# Fitting a minibinder to the helical face of a WXG100 protein

The problem at this site is how to cover a long strip of leucine, isoleucine, methionine and tryptophan side chains while accommodating the polar and charged groups among them. Burying hydrocarbon generally pays, whereas taking water away from a polar group has a cost unless a partner replaces it. The strip belongs to a WXG100 family type VII secretion target from Streptomyces, possibly one domain of the full protein.

Target sequence: MTITKIGDVTNHRALLQALNTIRAEVEARQEDVDNLAAWSGEMAERMRRIAEELKALNVDNYTVGNITMLGDLIDGQKTAADAYKNATDISVNQAESAARTAHRNHGRIQDAVDDADVPMATNTFYSAE

Starting binder: MSFRRKLSKLVRIMKSAASADDGTNPGFARAMRAVIEEFADDLEAVIARRGDRRHRRRRRRRR

This is the structural model for those sequences.
């Protein structure tokens, strides 16, 4: 996807909105990933407990080993989710910092334009001039 | 499908997802969570039934 047409006051407001939208999407994705990490940790422990119970019931080592391996794979999913969260925390902080910097710089410009640009005062349809 | 065959399938799917770095994909995670939870529930039910059998009477195992 190509981002184009950033360069005037109207585009500044569109940029701030896009940055907020991206931030909100990243935060929503982080919530999903947090839930996955929590689920993965809990389920990996559950699989280990199941493997121990099956071993105590003299289930064959091959089957118990596969359940243990499934638990290990689910633990790997938790690790991946944690890594994704760490990476996106950095991205969210960078996006928030960029939005704050853009708002500070372009908020002053936007305030000045809003003060100077009063379309209602220049609306000749309602008045003789 | 026998639980051993289902277990082997789950392991294969999870290995594939790890190799493709797709395990944190929200759609994949949601679908696999439901399947894995059902699998765990079924196993725990079997384990509980075998525990009961030690205190009562013999009974043909479900497969």
């Amino acid at each position: 996807m190509t981002i184009t047409k950033i360069g005037d006051v109207t585009n500044h407001r569109a940029l701030l909105q896009a940055l907020n939208t991206i931030r909100a999407e990243v935060e929503a994705r982080q919530e999903d990933v947090d839930n996955l990490a929590a689920w993965s940790g809990e389920m990996a422990e559950r699989m280990r407990r199941i493997a121990e119970e099956l071993k105590a019931l003299n289930v064959d080592n091959y089957t118990v080993g596969n359940i243990t391996m499934l638990g290990d794979l689910i633990d790997g999913q938790k690790t991946a989710a944690d890594a994704y969260k760490n990476a996106t925390d950095i991205s969210v902080n960078q996006a928030e910092s960029a939005a704050r910097t853009a708002h500070r710089n372009h908020g002053r410009i936007q305030d000045a334009v809003d003060d100077a640009d009063v379309p209602m005062a220049t609306n000749t349809f309602y008045s003789a001039e | 499908m026998s639980f051993r065959r289902k277990l082997s399938k789950l392991v294969r799917i999870m290995k594939s997802a790890a190799s493709a770095d797709d395990g944190t994909n929200p759609g994949f995670a949601r679908a696999m969570r439901a399947v894995i939870e059902e699998f765990a529930d079924d196993l725990e039910a079997v384990i509980a039934r075998r525990g009961d059998r030690r205190h009562r009477r013999r009974r043909r195992r479900r497969r």

Every structure and outcome here reflects a computed view of the interface rather than a laboratory measurement.

The 63-residue binder lays two helices along the site. Helix 1 runs over target Asn66, Leu70 and Leu73, helix 2 follows target Trp39, Arg46, Ile50 and Leu57, and the connecting loop reaches target Ala80 and Ala81. Each trial edits the incumbent, the best design so far, and is compared with it.

## Trial 1: N25Y and P26N

With N25Y in the loop and P26N at the start of helix 2, predicted affinity decreases. Binder Asn25 only grazes target Arg29, whereas Tyr25 hydrogen-bonds to the backbone of target Leu73 and lies against Gln77 and Ala80. Asn26 gives up the proline's contact with Arg29, the pose shifts, and binder Thr24 leaves target Leu36 and Ala80. The new contacts may not repay the disturbance to the turn. Neither edit is kept.

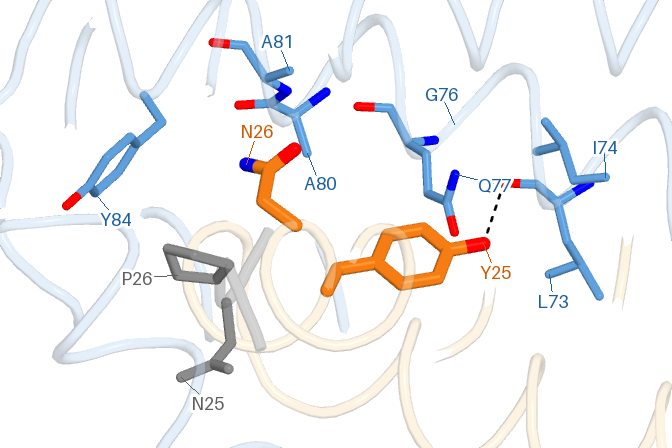
N25Y and P26N near target Leu73, Gln77 and Ala80, with the old binder laid onto the new pose, old side chains gray, new ones orange and target residues blue. The close-ups each come from a single predicted structure, whose polar contacts are dashed; the description keeps to bonds found in a majority of the models.

## Trial 2: L7M and L10I

The helix 1 pair L7M and L10I is strongly disfavored by the calculation. In the incumbent, binder Leu7 sits against target Asn66, Ile67 and Leu70, and binder Leu10 also meets Leu70. The variant cannot be placed reliably, so its contacts offer no explanation. A flexible methionine and a β-branched isoleucine may fit poorly despite being hydrophobic. Both leucines stay.

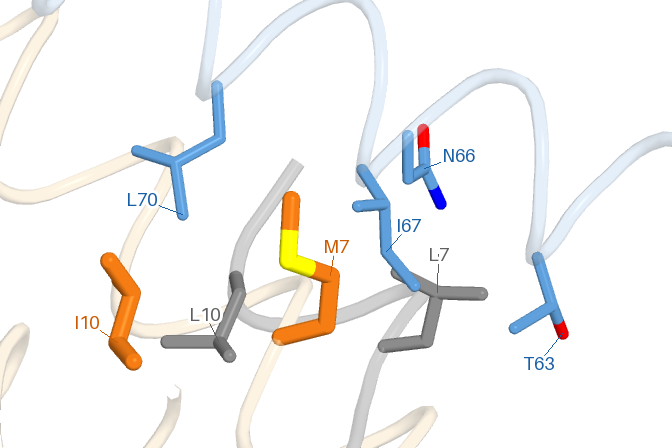
L7M and L10I with target Thr63, Asn66, Ile67 and Leu70.

## Trial 3: I36V

I36V, in helix 2, leaves computed binding essentially unchanged. Valine, one carbon smaller, keeps target Trp39 and Met43 but no longer reaches Ile74, while binder Met32 picks up Trp39. The extra reach appears dispensable or compensated, but the edit is not adopted.

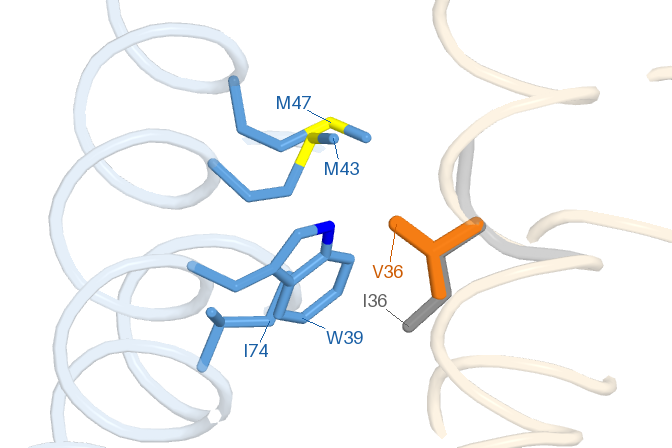
I36V with target Trp39, Met43, Met47 and Ile74.

## Trial 4: L7Q

L7Q is expected to reduce affinity sharply. Glutamine retains target Asn66 but loses Ile67 and Leu70, and binder Val11, a turn along helix 1, loses target Met69 and Leu70. An amide is probably a poor partner for this aliphatic patch, and the effect seems to spread along the helix. Leu7 is retained.

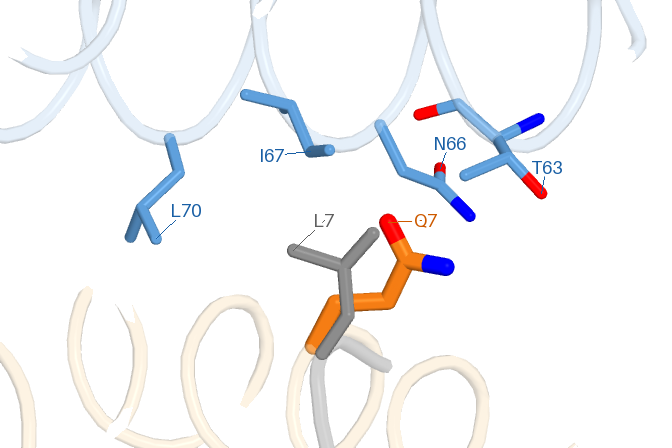
L7Q beside target Thr63, Asn66, Ile67 and Leu70.

## Trial 5: A29E and I47V

When A29E and I47V enter helix 2, computed binding goes down. Binder Glu29 meets target Leu36 as the alanine does, but binder Thr24 loses Leu36, Ala80 and Ala81. Binder Val47 holds target Glu53 and Leu54 while falling short of Leu57. Either a carboxylate crowding the loop or the shorter reach could be responsible, and both edits are dropped.

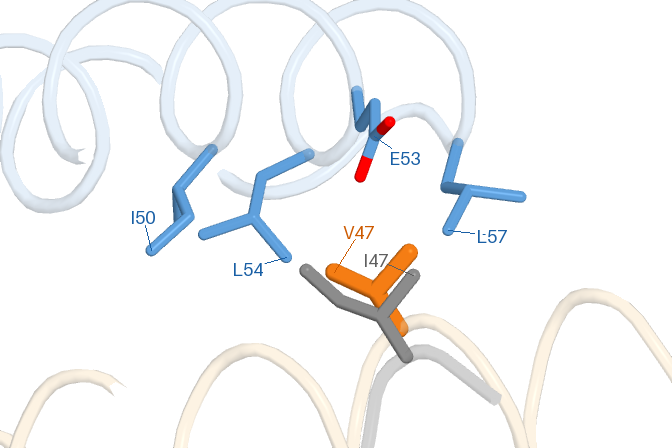
I47V with target Ile50, Glu53, Leu54 and Leu57.

## Trial 6: M14I and R50M

Combining M14I in helix 1 with R50M in helix 2 greatly decreases predicted affinity. Binder Met14 spans target Leu73 and Ile74, while binder Arg50 only brushes target Leu57. No trustworthy pose emerges for the variant. Methionine's larger role in the interface makes its loss the likelier cause, though the pair cannot establish that. The starting design remains the incumbent.

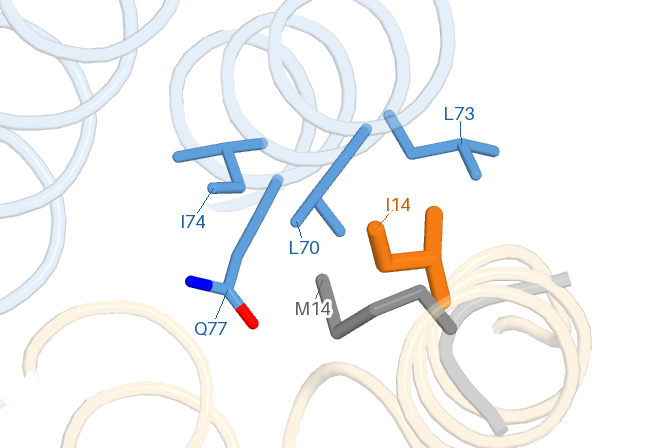
M14I near target Leu70, Leu73, Ile74 and Gln77, with the variant laid onto the earlier design's pose.

## Trial 7: E44D and R50L

With E44D and R50L, both in helix 2, predicted affinity increases. Binder Leu50 settles against target Leu57, which the arginine hardly reaches. Binder Asp44 preserves the salt bridge to target Arg46 and the contact with Ile50, although it lies near the like charge of target Glu53. Binder Ala40 and Ile47 gain target Met43 and Ile50, respectively. Better hydrophobic coverage is a plausible reason, but neither edit is isolated. Both are carried forward.

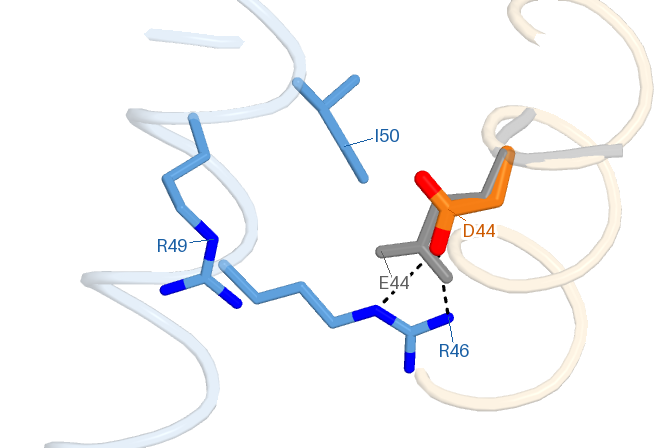
E44D with target Arg46, Arg49 and Ile50.

## Trial 8: V11Y and M14A

V11Y and M14A send computed binding steeply down. On helix 1, Tyr11 adds target Leu73 to the valine's contact with Met69, while Ala14 keeps Leu73 but loses Ile74. Binder Thr24 also trades target Leu36, Ala80 and Ala81 for Tyr84. Bulk at position 11 apparently cannot replace the methionine's reach, and may itself be disruptive. The incumbent stands.

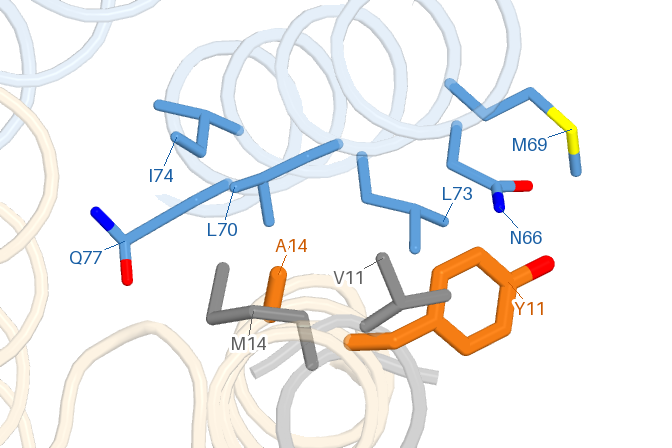
V11Y and M14A with target Met69, Leu70, Leu73 and Ile74.

## Trial 9: E37D and F39W

The helix 2 edits E37D and F39W are disfavored by the calculation. Binder Asp37 still hydrogen-bonds to target Trp39 but loses Met43. The binder's new tryptophan keeps the phenylalanine's contact with target Leu70 and adds Met47, and binder Arg30 gains a salt bridge to target Asp32. These mostly added contacts do not explain the result, and the pair is discarded.

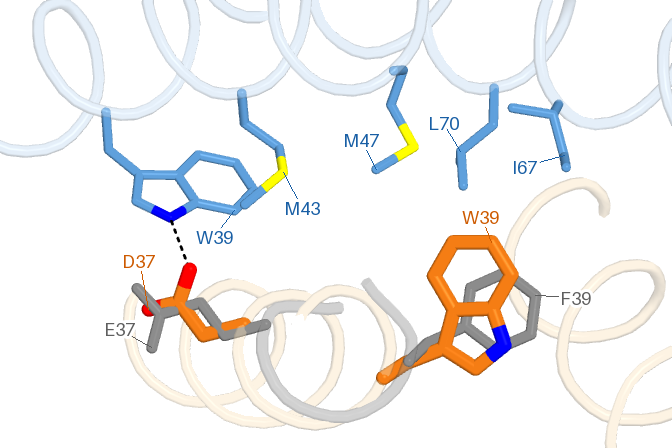
E37D and F39W with target Trp39, Met43, Met47 and Leu70.

## Trial 10: A18L

A18L is expected to enhance affinity. Binder Ala18, late in helix 1, has no consistent partner, whereas leucine reaches target Leu73, Gly76 and Gln77. Glycine leaves an open patch on a helix, which the larger side chain probably fills. Nearby, binder Val11 gains Leu73, binder Met14 gains Gln77, and the backbone of binder Gly23 hydrogen-bonds to Gln77. Leu18 joins the incumbent.

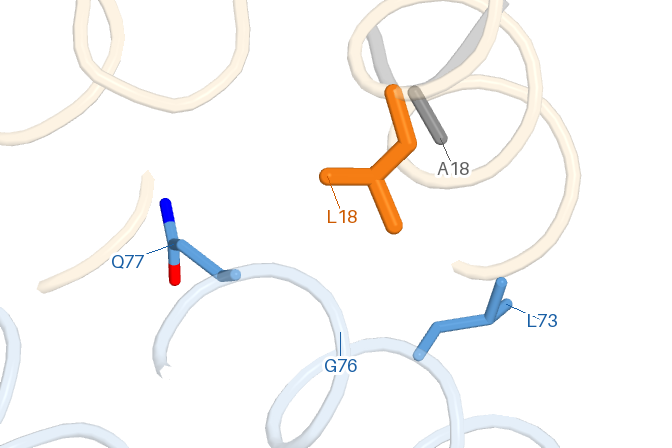
A18L with target Leu73, Gly76 and Gln77.

## Trial 11: G51R

After G51R, predicted affinity holds about level. The glycine, far along helix 2, only skims target Leu57, while arginine rests against it and forms a salt bridge with target Glu53. Binder Asp44 meanwhile loses target Ile50. An ion pair at the edge of an interface may barely repay the cost of desolvating and ordering its side chains. Gly51 stays.

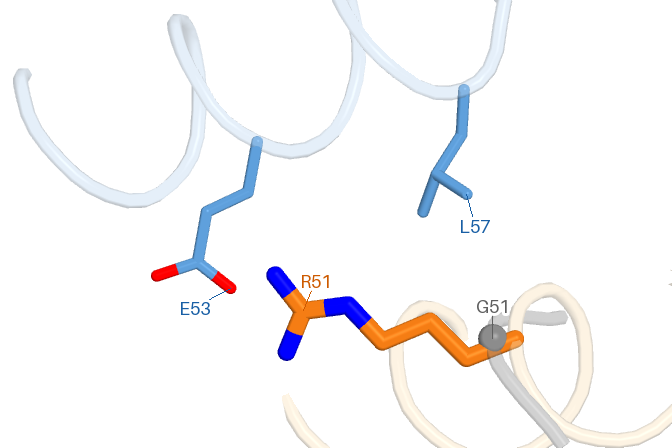
G51R with target Glu53 and Leu57.

## Trial 12: R33N

With R33N in helix 2, computed binding goes down. Both side chains contact target Trp39, so the local contacts say little, although arginine's long chain and flat guanidinium may cover an indole better. Far away, binder Arg4 loses its salt bridge to target Asp60 and its hydrogen bond to Thr63, for no evident reason. The incumbent keeps Arg33.

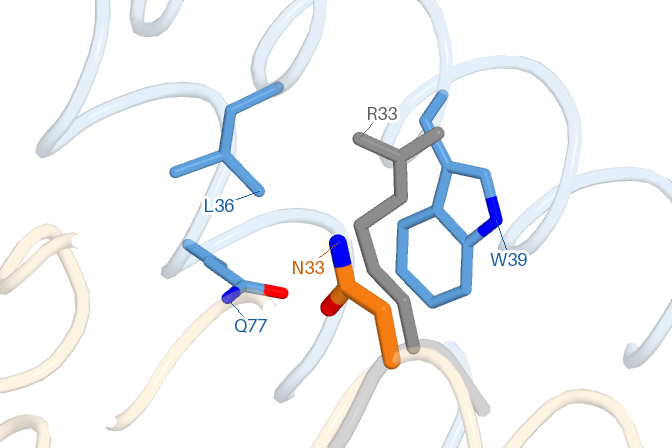
R33N with target Leu36, Trp39 and Gln77.

## Trial 13: G23P and T24G

The loop edits G23P and T24G produce a large decrease in predicted affinity. Binder Pro23 touches target Ala80 but lacks the glycine's backbone hydrogen bond to Gln77. Binder Thr24 nestles among target Leu36, Ala80 and Ala81 and bonds through its backbone to Arg29, whereas Gly24 makes no lasting contact. Proline restricts the backbone and glycine frees it, so the loop probably loses shape as well as contacts. Neither edit is adopted.

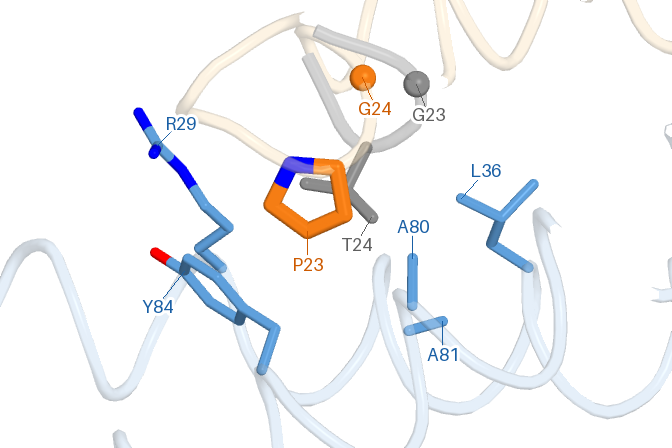
G23P and T24G with target Arg29, Leu36, Ala80, Ala81 and Tyr84.

## Trial 14: T24G

T24G alone is disfavored by the calculation. Glycine makes only glancing contact around the threonine's site at target Leu36, Ala80 and Ala81. The pose shifts, breaking the bond from binder Gly23 to target Gln77 and those from binder Arg4 to target Asp60 and Thr63. Thr24 thus seems to anchor the loop, and it stays. The loss is smaller than in trial 13, suggesting that G23P adds a cost there.

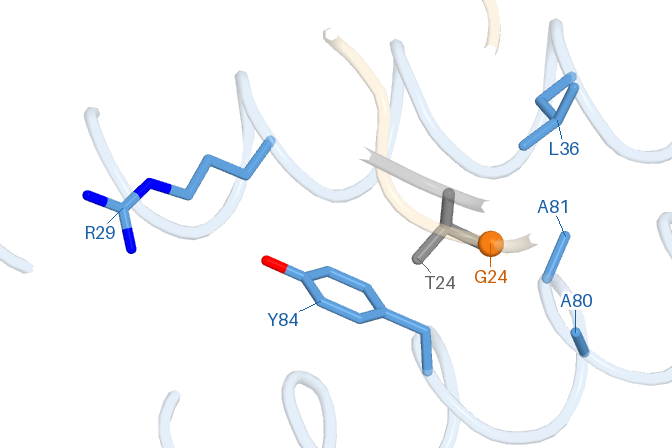
T24G with target Arg29, Leu36, Ala80, Ala81 and Tyr84.

## Trial 15: I36V and E37D

Together, I36V and E37D make no appreciable difference to computed binding. Binder Val36 keeps target Trp39 and Met43, though both it and binder Met14 lose Ile74. Binder Asp37 preserves the hydrogen bond to target Trp39. Either acid seems adequate, which points tentatively to F39W as the liability in trial 9. The incumbent is unchanged.

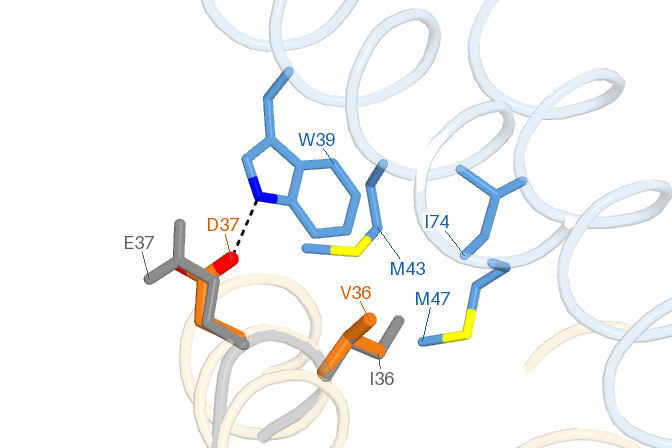
I36V and E37D with target Trp39, Met43, Met47 and Ile74.

## Trial 16: M14S and R33Q

M14S with R33Q is expected to reduce affinity greatly. Binder Met14 covers target Leu73, Ile74 and Gln77, but the small, polar serine merely grazes Leu70 and Leu73. Binder Leu7 and Leu18 also lose target Leu70 and Gly76, respectively, while binder Gln33 still meets target Trp39. Every variant lacking Met14 fares much worse, suggesting that its long, unbranched chain matters, although each carries a second edit. This pair is rejected too.

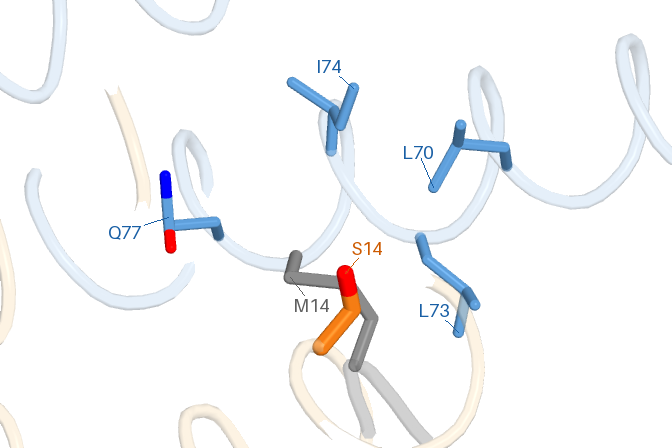
M14S with target Leu70, Leu73, Ile74 and Gln77.

## Trial 17: L10A

On making L10A in helix 1, predicted affinity decreases. Alanine still touches target Leu70, but binder Leu7 loses target Ile67 and Leu70, and binder Arg4 loses its salt bridge to target Asp60. New contacts, including binder Met14 with Leu70, evidently do not compensate. Leu10 may help seat its neighbors, and it is retained.

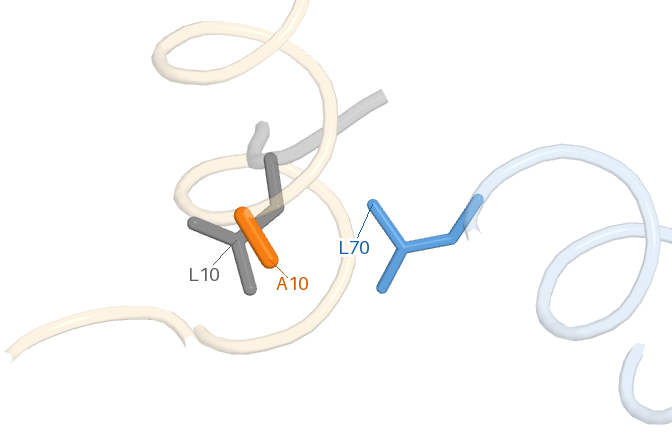
L10A beside target Leu70.

## The resulting design

The best design carries A18L, E44D and R50L. The calculation strongly favors it over the start, and its interface is predicted with confidence.

Final sequence: MSFRRKLSKLVRIMKSALSADDGTNPGFARAMRAVIEEFADDLDAVIARLGDRRHRRRRRRRR

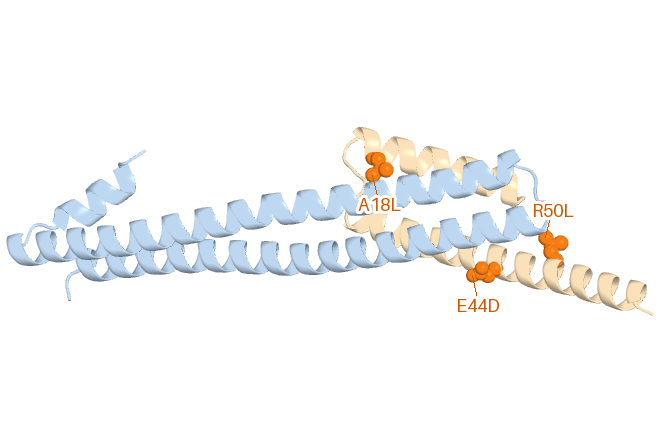
The whole final complex, with the target pale blue, the binder pale orange and the side chains from A18L, E44D and R50L as orange spheres.

## What this target wants from a binder

The predictions favor a continuous hydrophobic face on helix 1, with leucines at binder positions 7 and 10 around target Leu70, methionine at 14 over Leu73 and Ile74, and leucine at 18 against Gly76. Single edits support the three leucines, while the case for Met14 rests on pairs. In the loop, they favor Thr24 against target Leu36, Ala80 and Ala81, and probably Gly23 beside Gln77.

On helix 2, the favored pattern is Arg33 and an acid at 37 beside target Trp39, with isoleucine or valine at 36. Asp44 at target Arg46 and Leu50 at target Leu57 are favored as a pair.

The calculations argue against a polar side chain like glutamine at binder position 7, against truncating 10, 24 or 33 and, less directly, against replacing Met14, enlarging Phe39 or remodeling the turn at 25 and 26. Extra contacts alone, even a salt bridge to target Glu53, need not raise predicted affinity. Both computed gains come with a leucine that extends the hydrophobic face while leaving its center in place.